The target is a bacterial thioredoxin-like fold domain-containing protein.

Target sequence: MFLIATFLFMNITLLVTKNCPACKRVKSQVELLLENRKDINITIEDPQETRPEGIVIVPALFINHELYSYGEIDEEKFMERVGVAKLRE

Starting minibinder sequence: QSSEREILEKLTRMLEKSQNDPEEAEKIIKMLFELLKEFKELREIFKKRMKENADMHVEIFDD

Predicted structure:
Amino acid sequence: MFLIATFLFMNITLLVTKNCPACKRVKSQVELLLENRKDINITIEDPQETRPEGIVIVPALFINHELYSYGEIDEEKFMERVGVAKLRE
Amino acid sequence: QSSEREILEKLTRMLEKSQNDPEEAEKIIKMLFELLKEFKELREIFKKRMKENADMHVEIFDD
């Protein structure tokens, strides 16, 4: 048995909160960088609504449900991680 | 007390250096959570330092 439905969607979750200038900058940056990536699902969450137990630092970026980074992002490293030219056609 | 503030300062500096090292960051966050559950008075110091030094907002959720 093979799993044909396991195509390569990448899930990106960005945690943000209200009244957070860094969150606005990172959100805009990520959305612009990925605006043409149909293989990437972007979810925006506010930890005040989800209330995960522990310390939550915003902005925070998760890739495939694993913490990738928090705070301002390094664009070059981020684009290397998510792949830039894989779907040229 | 003085030693728990020193531990907080050390962990906070380590966290700031691990911004792009998620495995290390998660270890540090766990240690910070245990410290801040025990010494709740340090929470505002931590939140203020993170905001001032790194422009990051911190939320702490414990049951």

The structures and binding effects described here may be plausible, but all are computed rather than measured.

What happens when the binder's strand takes on a positive charge through V58K?

Result: The design is predicted to bind far worse, and the starting sequence remains the incumbent. The valine only grazes target I55, V56 and I57, yet the lysine variant cannot be placed reliably. A charge may be poorly tolerated beside this hydrophobic stretch.

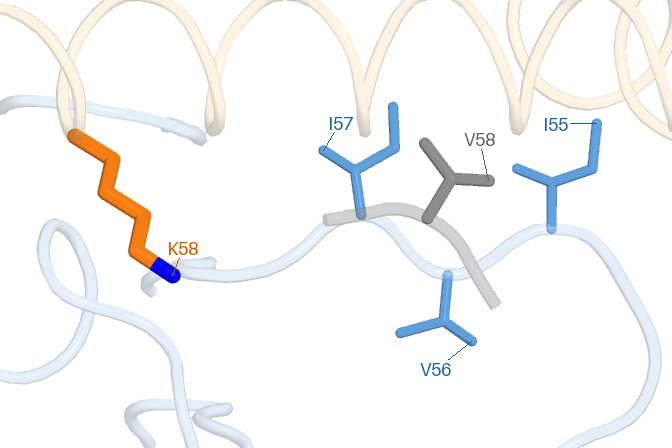
V58K laid onto the earlier pose near target I55, V56 and I57, with the old side chain gray, the new one orange and target residues blue. Each close-up shows one of several predicted models, with close polar atoms joined by dashes; the text follows the consensus of the predictions, so the two can differ.

How does the binder fare with Q19R in a loop and E52D in its third helix?

Result: Predicted affinity is about the same, so neither is kept. Like glutamine, arginine lies against target Y70 and hydrogen-bonds to its backbone, and an added bond to the target E72 backbone brings no evident gain. Binder position 52 makes no lasting contact either way.

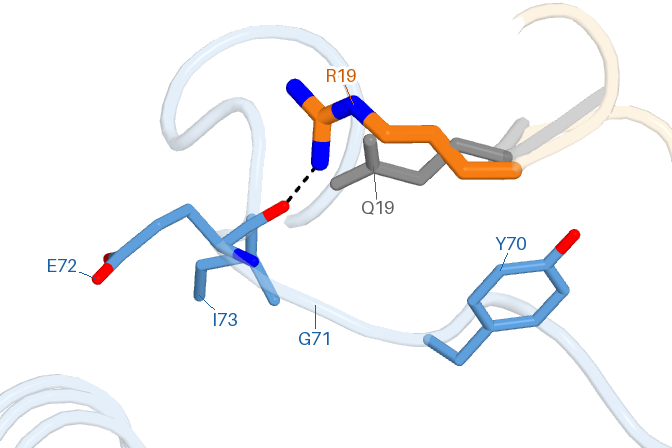
Q19R beside target Y70, G71, E72 and I73.

Does reversing a charge in the binder's first helix, with E16R, matter?

Result: Binding is expected to change little, and the incumbent stays. Both side chains merely brush target Y70, which may explain the indifference, although binder M50 gains contact with target I57.

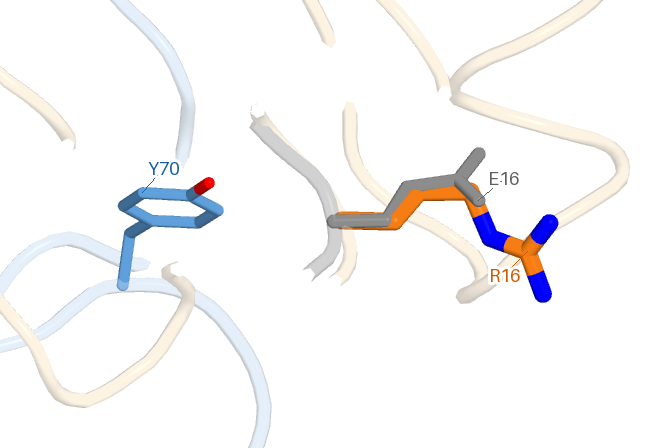
E16R near target Y70.

What about I29F in the binder's second helix together with H57L in its strand?

Result: The pair is expected to reduce affinity sharply and is dropped. In the incumbent, I29 rests on target I55 and I57, while H57 meets target T17 and C20 and pairs its backbone with target V58. The variant has no dependable pose, and either substitution could be responsible.

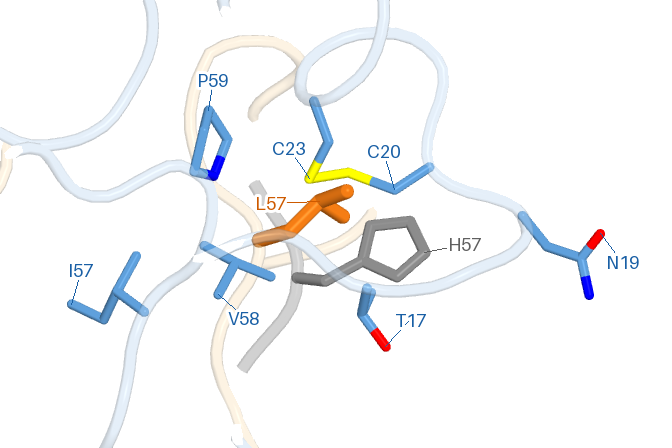
H57L laid onto the earlier pose near target T17, C20 and V58.

What does M56V do in the loop just before the binder's strand?

Result: This design is predicted to bind far better and becomes the incumbent. Methionine touched target I57, Y70 and G71, whereas valine touches target I57, V58 and Y70. Binder M50 also reaches target Y70, while binder H57 leaves target T17. Valine favors extended backbones, so it may help align the binder's strand with the target's.

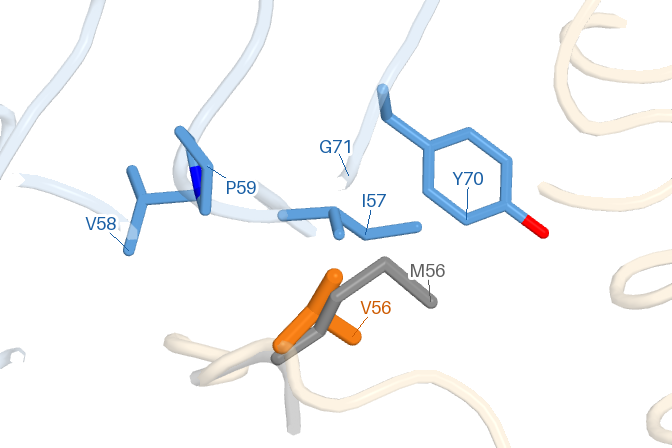
M56V among target I57, V58, Y70 and G71.

How does F61I, in the loop after the binder's strand, compare?

Result: A large drop in affinity is predicted, so phenylalanine stays. Its ring sits among target P47, Q48, R51, P52 and V56. Isoleucine keeps the backbone hydrogen bond to target G54 but trades that patch for target E53, suggesting that hydrophobicity alone cannot replace a broad ring.

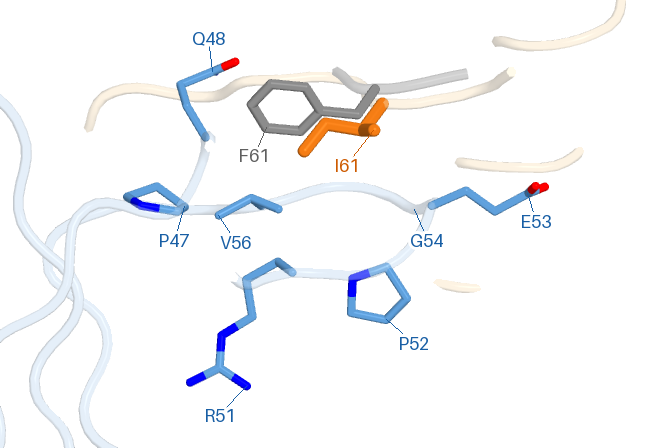
F61I with target P47, R51, P52, E53 and V56.

What if the binder carries F33R in its second helix along with F61D?

Result: Predicted binding is much worse, and the incumbent holds. Binder F33 ordinarily covers target E53, G54 and I55, and binder F61 fills the neighboring patch. With both rings replaced by charges, no convincing complex emerges. Lost hydrophobic contact is a likely cause, though the two effects cannot be separated.

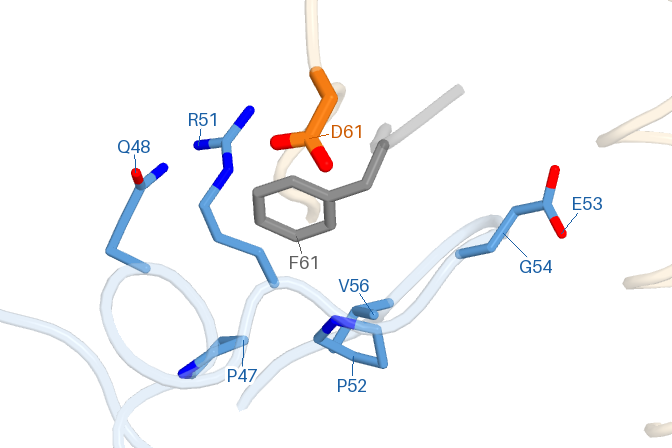
F61D laid onto the earlier pose near target P47, R51, P52 and V56.

What follows from neutralizing the binder's last side chain with D63N?

Result: Expected affinity is essentially unchanged, and aspartate is retained. Its salt bridge to target R51 gives way to a glancing contact with target E53. A salt bridge at a chain end, probably exposed to water, may be worth little.

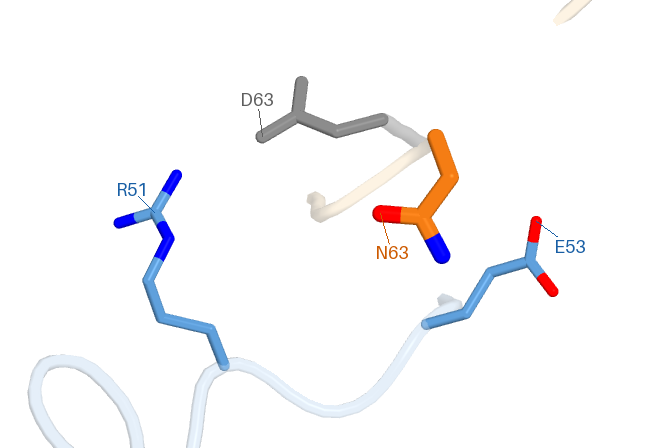
D63N near target R51 and E53.

How do two larger binder side chains, L15W in the first helix and V58M in the strand, perform?

Result: The design is predicted to bind about as well as the incumbent and is not adopted. Tryptophan keeps leucine's contacts with target I57 and Y70, and methionine settles against target I55 and I57. Other contacts appear too, but binder positions 15 and 19 lose their hydrogen bonds to target Y70, so gains and losses may cancel.

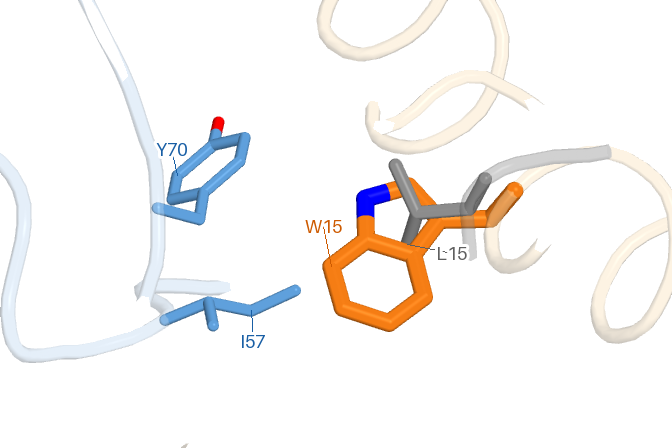
L15W beside target I57 and Y70.

What is the effect of Q19K in the binder's loop?

Result: Modelled affinity holds level, and glutamine stays. Lysine hydrogen-bonds to the backbones of target Y70 and E72, while binder positions 19, 50 and 56 stop leaning on that tyrosine. The new bond may offset those losses.

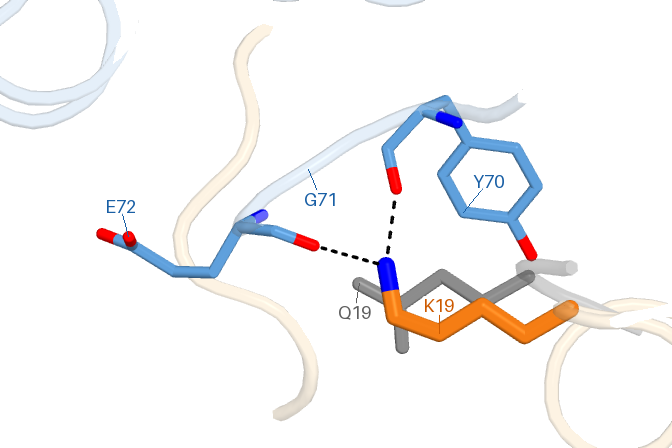
Q19K beside target Y70, G71 and E72.

And a shorter side chain at the same binder position, Q19T?

Result: Again, predicted binding hardly moves, and the incumbent stands. Threonine keeps the backbone pairing and contact with target Y70 but lacks glutamine's side-chain hydrogen bond, which therefore seems dispensable.

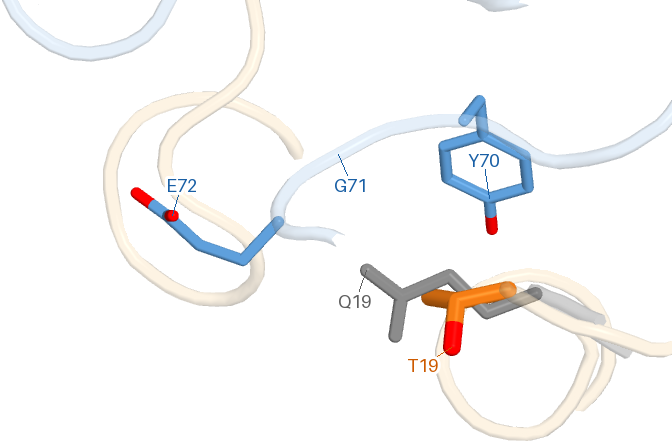
Q19T beside target Y70, G71 and E72.

What comes of adding a hydroxyl to the binder with F61Y?

Result: Affinity is expected to be similar, so phenylalanine remains. Tyrosine still covers target P47, R51, P52 and V56, losing target Q48 but hydrogen-bonding to the P47 backbone. Set beside F61I, this suggests that the aromatic ring is what matters.

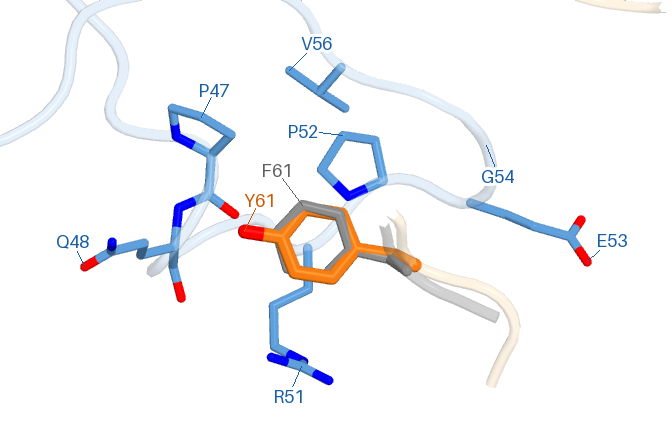
F61Y among target P47, Q48, R51, P52 and V56.

How does the binder respond to E26M in its second helix plus E59F in its strand?

Result: The pair is expected to enhance affinity, and both substitutions join the incumbent. Methionine touches target L67, as glutamate did. Phenylalanine gives up a hydrogen bond to target Q48 but spreads across target T17, P47, Q48 and V58, preserving the backbone pairing with target V56. That wider coverage could contribute, but neither substitution is tested alone.

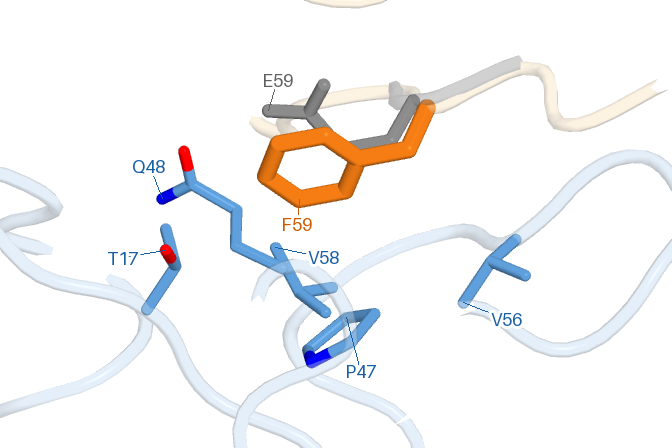
E59F among target T17, P47, Q48, V56 and V58.

What happens with adjacent positive charges, I60K and F61R, where the binder's strand ends?

Result: The design is predicted to bind far worse and is discarded. In the incumbent, I60 skims target G54 and I55, and F61 occupies its usual patch. The variant finds no trustworthy placement. Losing the ring and bringing positive charge near target R51 could both hurt.

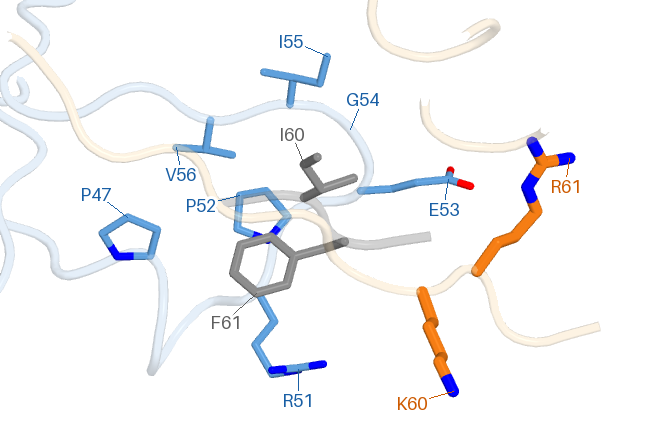
F61R and I60K laid onto the earlier pose near target P47, R51, G54 and I55.

What do A25I and I29D, both in the binder's second helix, bring?

Result: They are expected to reduce affinity greatly, and neither is carried forward. Isoleucine at binder position 25 firms up a faint contact with target L67, but aspartate at 29 loses target I57 and scarcely reaches target I55. Binder P22 and M26 also lose target Y68 and L67, respectively. A charge facing hydrophobic residues is one plausible cause, and crowding by the new isoleucine is another.

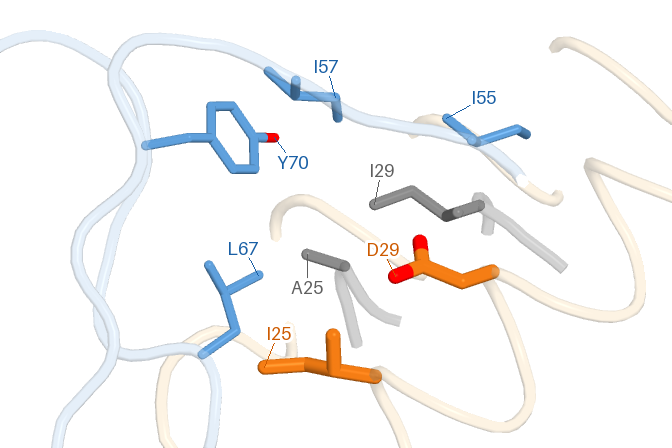
I29D and A25I with target I55, I57, L67 and Y70.

How does P22G, near the start of the binder's second helix, turn out?

Result: This design is predicted to bind better and takes over as the incumbent. Proline rested against target L67 and Y68, whereas glycine forms a backbone hydrogen bond with Y68, plausibly through the amide hydrogen that proline lacks. Binder Q19 also gains hydrogen bonds to the backbones of target Y70 and E72, and binder A25 settles onto target Y70.

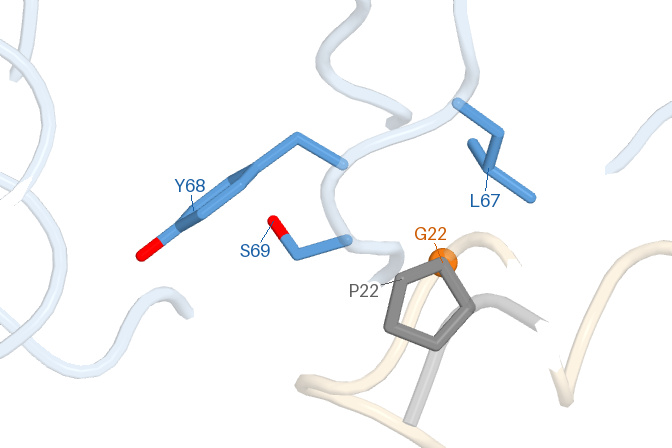
P22G beside target L67, Y68 and S69.

What does N20Y do in the neighboring binder loop?

Result: No clear change in affinity is predicted, and asparagine is kept. It lightly touches target Y68, S69, E72 and D74, while tyrosine lies against target I73 and D74 and hydrogen-bonds to the E72 backbone. The contacts do not explain why this brings no gain.

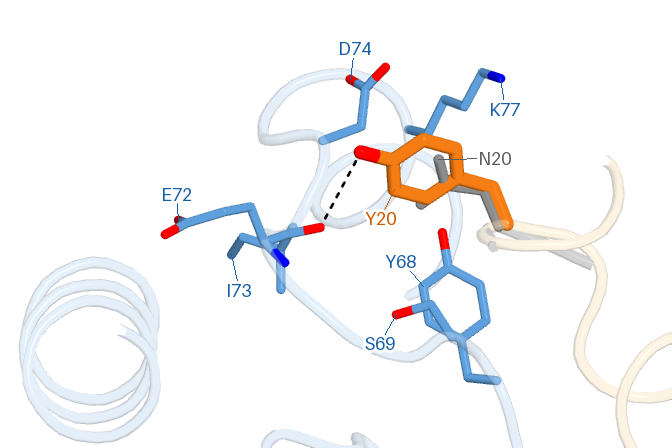
N20Y near target E72, I73 and D74.

The best design overall combines P22G, E26M, M56V and E59F, and is predicted to bind far better than the start, with a confidently modelled interface.

Final sequence: QSSEREILEKLTRMLEKSQNDGEEAMKIIKMLFELLKEFKELREIFKKRMKENADVHVFIFDD

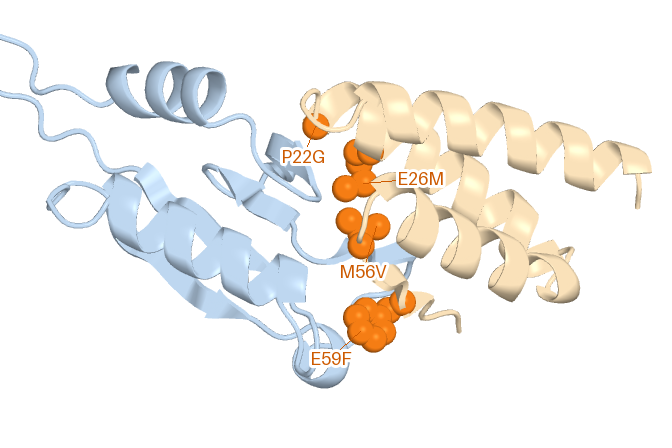
The final complex, with the target pale blue, the binder pale orange and side chains that differ from the start shown as orange spheres.

Against this target, the predictions favor a binder whose backbone at positions 57, 59 and 61 pairs with target V58, V56 and G54. They prefer valine to methionine at binder position 56, and an aromatic ring at 61 for target P47, R51, P52 and V56. Phenylalanine at binder 59 and methionine at 26 are favored as a pair over glutamates.

Hydrophobic binder residues I29, F33 and F46 cover the region around target I55, while binder L15, Q19, A25 and M50 surround target Y70. Glycine is preferred to proline at binder 22, probably because it allows backbone pairing with target Y68. Binder positions 16, 19, 20, 52 and 63 tolerate the substitutions tried.

The predictions argue against removing the ring at binder 61 and against adding charge to the binder's hydrophobic face. Every design with a new charge at 29, 33, 58, 60 or 61 is predicted to bind far worse, although only V58K shows this for a single substitution.